Designing a nanobody against the sulfur carrier protein ThiS

The site on ThiS from Planctomycetaceae poses a problem of mixed chemistry. Its strands and loops intersperse acidic side chains with small polar groups and valines, and a binder must make up for the water it strips from the charged and polar atoms. All structures and binding outcomes here are computed, not measured.

Target: MAELNAQQSPGEIVVTINSQERSLPVEMNLTQLIELLKLEPRYLAIELNGQVISRKLHATTRLTEGDVLEVVTLVGGG

Starting nanobody: DVQLVESGGGLVQPGGSLRLSCAASESIADIKMLAWYRQGPGEQRELVAVIHSNGITRYADSVKGRFTISRDNAKNMVYLLMSNLRPEDTAVYYCNRTRRAPWGQGTQVTVSS

Residues are numbered sequentially along each chain, not by an antibody scheme. Every mutation is in the nanobody, and each mutant is made from, and compared with, the best design so far.

Mutant 1. Isoleucine 56 to asparagine is paired with arginine 100 to lysine. In CDR2, Ile56 rests on the target's Gly50; in CDR3, Arg100 touches Val14, hydrogen-bonds to the Glu12 backbone and forms a salt bridge with Glu65. The pair is predicted to impair binding severely and is dropped. No reliable binding arrangement emerges, and either mutation could be responsible.

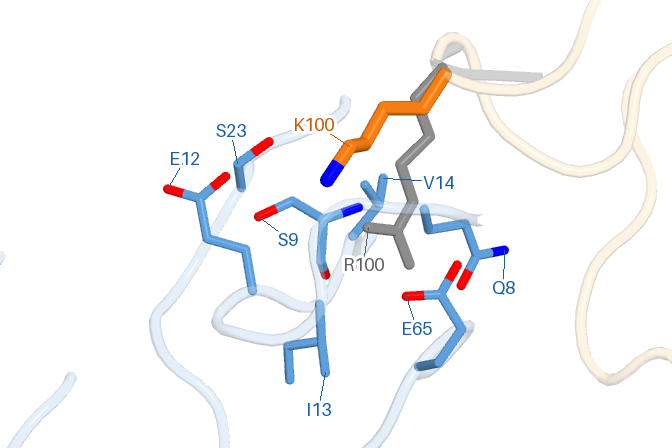
Arginine 100 to lysine, overlaid on the earlier pose near Glu12, Val14 and Glu65, with the old side chain gray, the new orange and target residues blue. Throughout, dashed lines are the polar contacts of just the one model drawn; the text counts only contacts that most of the models share.

Mutant 2. Isoleucine 56 to tyrosine alters the Gly50 contact on its own. This is predicted to improve binding and is carried forward. Tyr56 lies against the target's Asn49, Gly50 and Val68 and hydrogen-bonds to Glu47, while the nanobody's Val50 now meets Val68. The ring probably covers more surface while its hydroxyl satisfies a neighboring carboxylate.

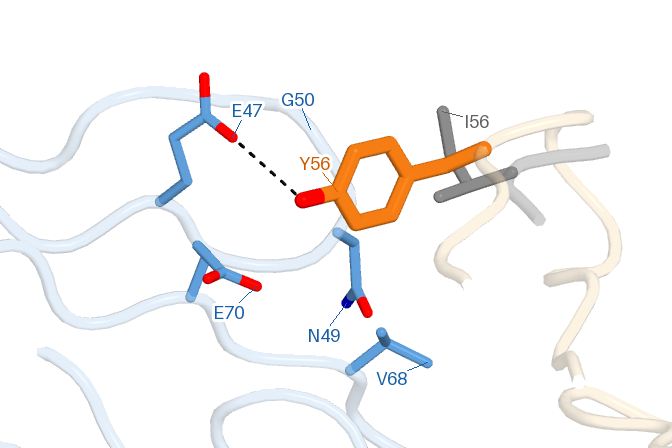
Isoleucine 56 to tyrosine, with the target's Glu47, Asn49, Gly50 and Val68.

Mutant 3. Tyrosine 59 to phenylalanine removes a hydroxyl from a CDR2 residue whose backbone hydrogen-bonds to the target's Ser19. The mutation is predicted to be roughly neutral, and Tyr59 stays. The bond persists, presumably because it never needed the hydroxyl.

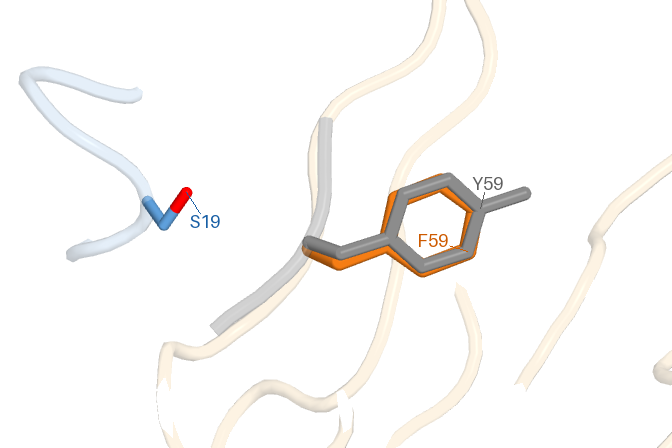
Tyrosine 59 to phenylalanine, beside the target's Ser19.

Mutant 4. Arginine 99 to asparagine shortens a CDR3 residue that leans on the target's Glu21, bonds to it through its own backbone and hydrogen-bonds to Ser23. The mutant is predicted to bind far worse and is discarded. It has no dependable pose, though asparagine plausibly lacks the reach for these contacts.

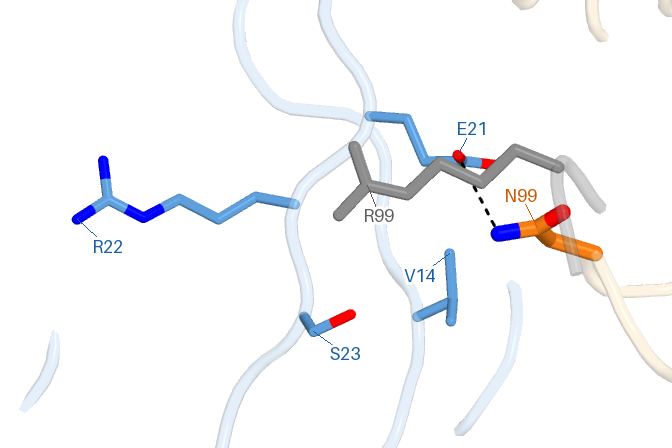
Arginine 99 to asparagine, with the target's Val14, Glu21, Arg22 and Ser23.

Mutant 5. Methionine 33 to aspartate replaces a CDR1 side chain lying against the target's Gly66. This is predicted to be strongly deleterious, so methionine remains. The complex cannot be placed with confidence; repulsion from nearby Glu21 and Asp67 is a reasonable suspicion.

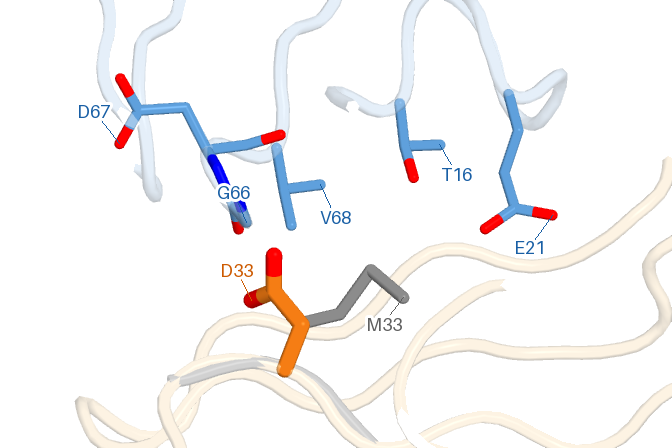
Methionine 33 to aspartate, overlaid on the earlier pose near the target's Thr16, Glu21, Gly66 and Asp67.

Mutant 6. Methionine 33 to arginine puts the opposite charge beside Gly66. The mutant is predicted to bind better and becomes the best design so far. Arg33 keeps that contact, hydrogen-bonds to the target's Thr16 and forms a salt bridge with Glu21. Its long stem seems to stand in for methionine while its charged tip finds new partners.

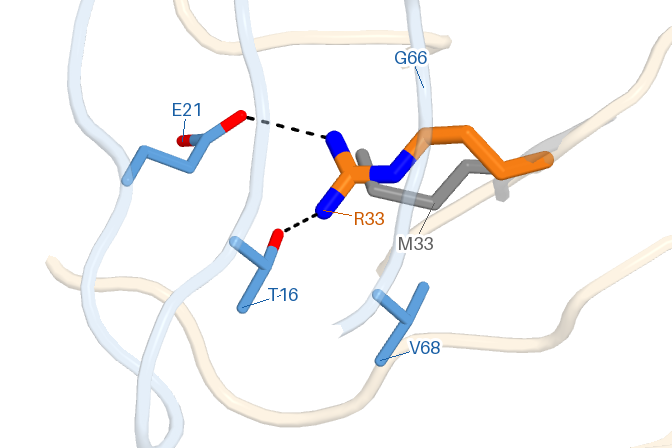
Methionine 33 to arginine, with the target's Thr16, Glu21 and Gly66.

Mutant 7. Lysine 32 to threonine accompanies threonine 98 to serine. Lys32, in CDR1, hydrogen-bonds to the target's Thr64 and the Glu65 backbone, lies along Gly66 and Asp67, and pairs with the Asp67 charge; Thr98, in CDR3, touches Val14. Together they are predicted to impair binding, and neither is kept. Ser98 still touches Val14 and the nanobody's His52 gains Val68, but Thr32 retains only Gly66. Losing the lysine's polar contacts is the likelier cause, though this mutant cannot separate the mutations.

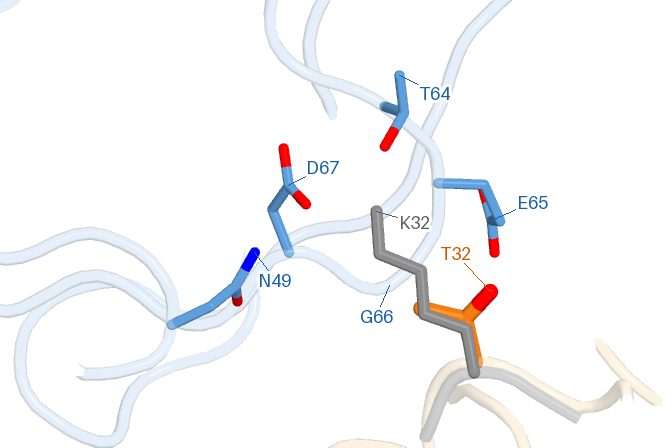
Lysine 32 to threonine, against the target's loop from Thr64 to Asp67.

Mutant 8. Arginine 99 to asparagine returns, now alongside Arg33, with Arg99 contacting the target's Ser23 and Glu21, including the Glu21 backbone. It is again predicted to bind far worse and is set aside. Asn99 keeps only its own backbone bond to Glu21, suggesting that the long side chain supplies much of the hold.

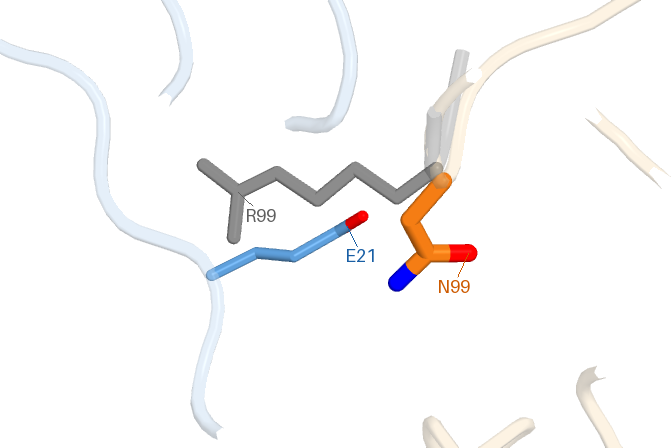
Arginine 99 to asparagine near the target's Glu21, with the old binder overlaid on the new pose.

Mutant 9. Lysine 32 to glutamate reverses the charge facing the target's loop from Thr64 to Asp67. The reversal is predicted to be highly deleterious and is rejected. Glu32 only grazes Glu65. A carboxylate cannot donate the lysine's hydrogen bonds and is probably repelled by this acidic loop.

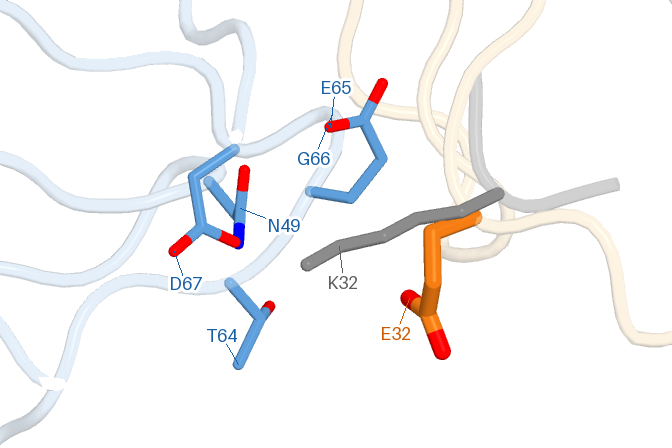
Lysine 32 to glutamate, with the target's Thr64, Glu65, Gly66 and Asp67.

Mutant 10. Asparagine 54 to glutamine lengthens a CDR2 side chain that hydrogen-bonds to the backbone of the target's Asn49. This is predicted to impair binding greatly, so Asn54 stays. Gln54 scarcely reaches Asn49, and contacts shift elsewhere: the nanobody's Leu47 trades Ser19 for Glu21, its Val50 leaves Val68, and Thr98 gains a bond to Glu65. The extra methylene apparently misplaces the amide and unsettles the fit.

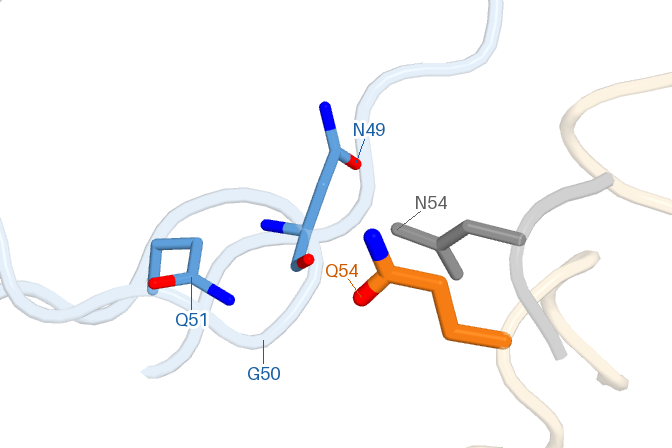
Asparagine 54 to glutamine, beside the target's Asn49, Gly50 and Gln51.

Mutant 11. Aspartate 30 to serine, in CDR1, comes with serine 53 to lysine, in CDR2. Neither original residue touches the target consistently. The pair is predicted to be beneficial, and both are carried forward. The new residues make no lasting contact either, so contacts do not explain the gain. A more positive nanobody may suit this acidic surface, but neither mutation can be credited alone.

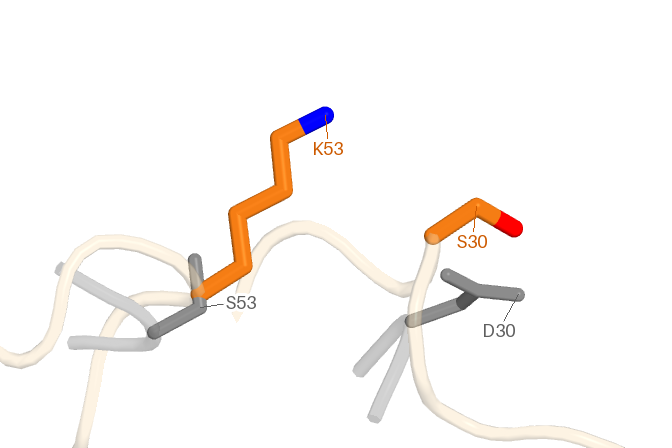
Aspartate 30 to serine and serine 53 to lysine, with no target residue close enough to draw.

Mutant 12. Arginine 33 to leucine is combined with tyrosine 59 to isoleucine. Arg33 engages the target's Thr16, Glu21 and Gly66, and the Tyr59 backbone bonds to Ser19. The mutant is predicted to bind worse and is not kept. Ile59 preserves the backbone bond, while Leu33 touches Gly66 and Val68 but has no polar partners; Arg99 also loses some contacts. The missing Arg33 salt bridge and hydrogen bond probably matter, although position 59 may contribute.

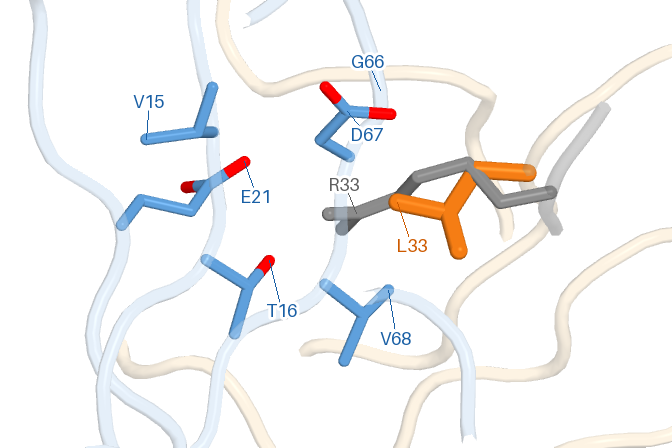
Arginine 33 to leucine, with the target's Thr16, Glu21, Gly66 and Val68.

Mutant 13. Arginine 99 to isoleucine replaces a residue now spanning the target's Val14, Glu21, Arg22 and Ser23. It is predicted to be strongly deleterious, and arginine stays. Ile99 contacts only Glu21, and Arg100 loses its salt bridge with Glu65. With the asparagine results, this suggests a need for both length and hydrogen-bond donors.

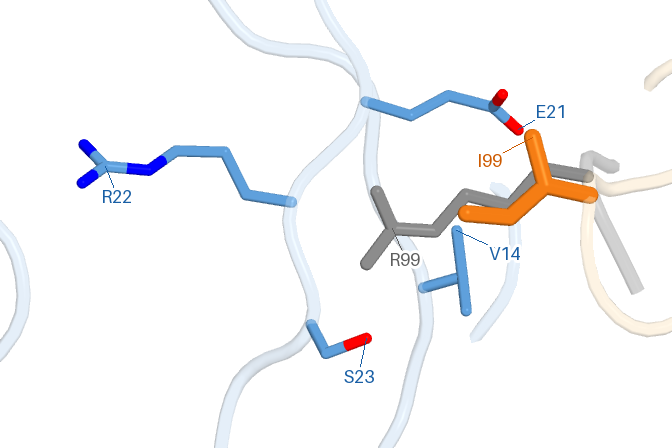
Arginine 99 to isoleucine, with the target's Val14, Glu21, Arg22 and Ser23.

Mutant 14. Arginine 58 to aspartate joins proline 102 to arginine. Arg58, in CDR2, forms salt bridges with the target's Glu47 and Glu70; Pro102, in CDR3, has no regular contact. The combination is predicted to bind far worse and is dropped. Asp58 hydrogen-bonds to Ser19 but sits close to the like charge of Glu70, while Arg102 finds no steady partner. The charge reversal is the likely culprit, though losing the proline could also alter CDR3.

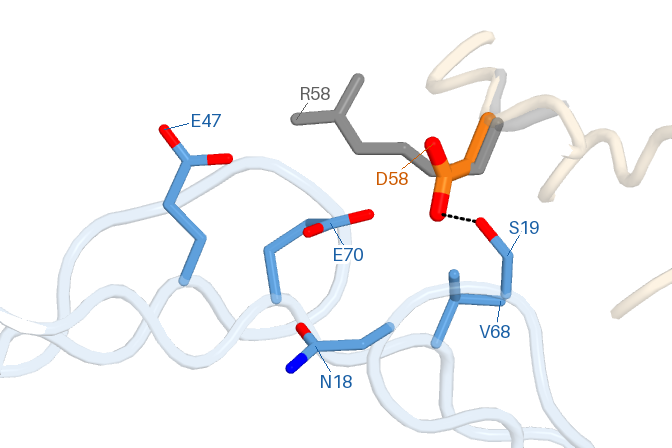
Arginine 58 to aspartate, with the target's Ser19, Glu47 and Glu70.

Mutant 15. Arginine 58 to lysine conserves the charge between the target's Glu47 and Glu70. This is predicted to impair binding, so Arg58 remains. Lys58 pairs with Glu70 alone, and the Tyr59 backbone bond to Ser19 disappears. Arginine's broad guanidinium group seems to bridge the carboxylates as a compact amine cannot.

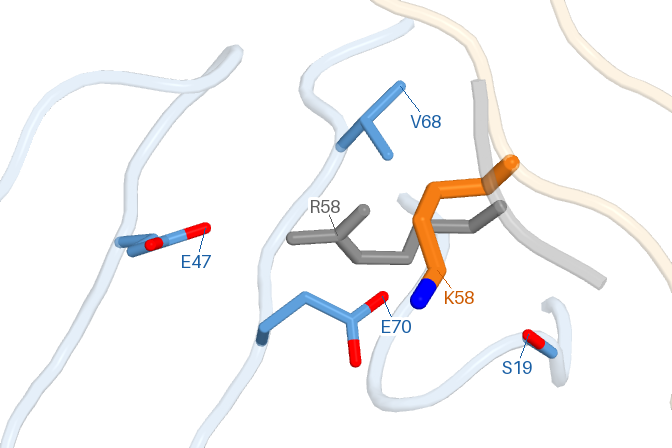
Arginine 58 to lysine, with the target's Ser19, Glu47 and Glu70.

Mutant 16. Arginine 100 to leucine changes the side chain that engages the target's Val14, Glu65 and Glu12 backbone. The mutant is predicted to bind worse and is not adopted. Leu100 keeps only Val14, and Arg99 slips off Arg22. Nonpolar contact appears insufficient to replace the salt bridge and hydrogen bond.

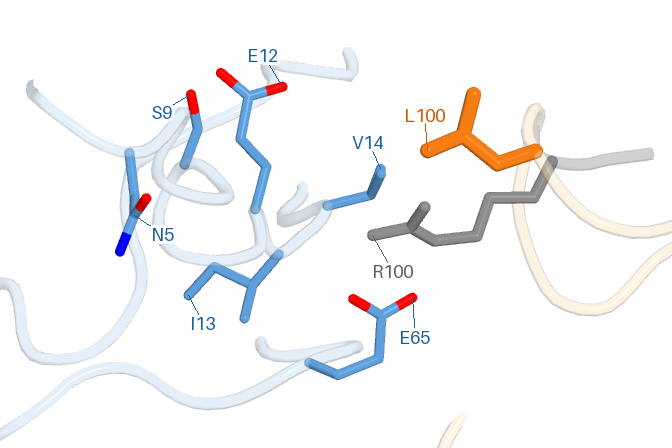
Arginine 100 to leucine, with the target's Glu12, Val14 and Glu65.

The best design overall is mutant 11, carrying Ser30, Arg33, Lys53 and Tyr56. Its interface is modelled with confidence, and it is predicted to bind far better than the starting nanobody.

Final nanobody: DVQLVESGGGLVQPGGSLRLSCAASESIASIKRLAWYRQGPGEQRELVAVIHKNGYTRYADSVKGRFTISRDNAKNMVYLLMSNLRPEDTAVYYCNRTRRAPWGQGTQVTVSS

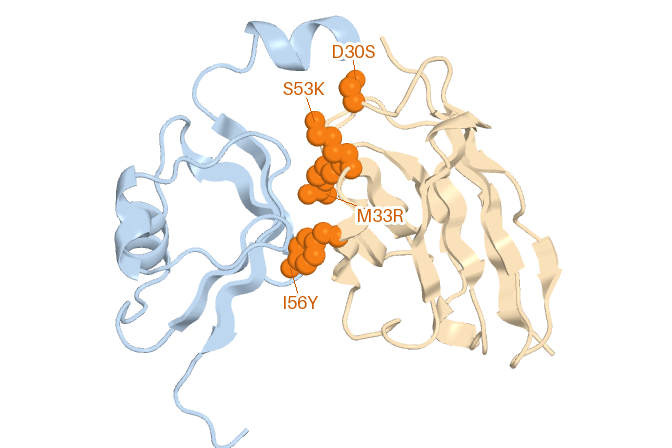
The final complex, with the target pale blue, the nanobody pale orange and side chains that differ from the start as orange spheres.

Against this target, the predictions favor long, positive side chains that also donate hydrogen bonds: the nanobody's Lys32 at the target's Asp67 loop, Arg33 at Thr16 and Glu21, Arg58 between Glu47 and Glu70, Arg99 along Glu21 to Ser23, and Arg100 at Glu12 and Glu65. They also favor tyrosine at 56, covering Gly50 and Val68 while bonding to Glu47, and the short amide of Asn54 against the Asn49 backbone. Ser30 and Lys53 are favored as a pair, for uncertain reasons, and the Tyr59 hydroxyl appears dispensable. The computed results argue against acidic residues at 32, 33 and probably 58, against shorter or purely hydrophobic replacements for the interface arginines, and against assuming that lysine for Arg58 or glutamine for Asn54 is harmless.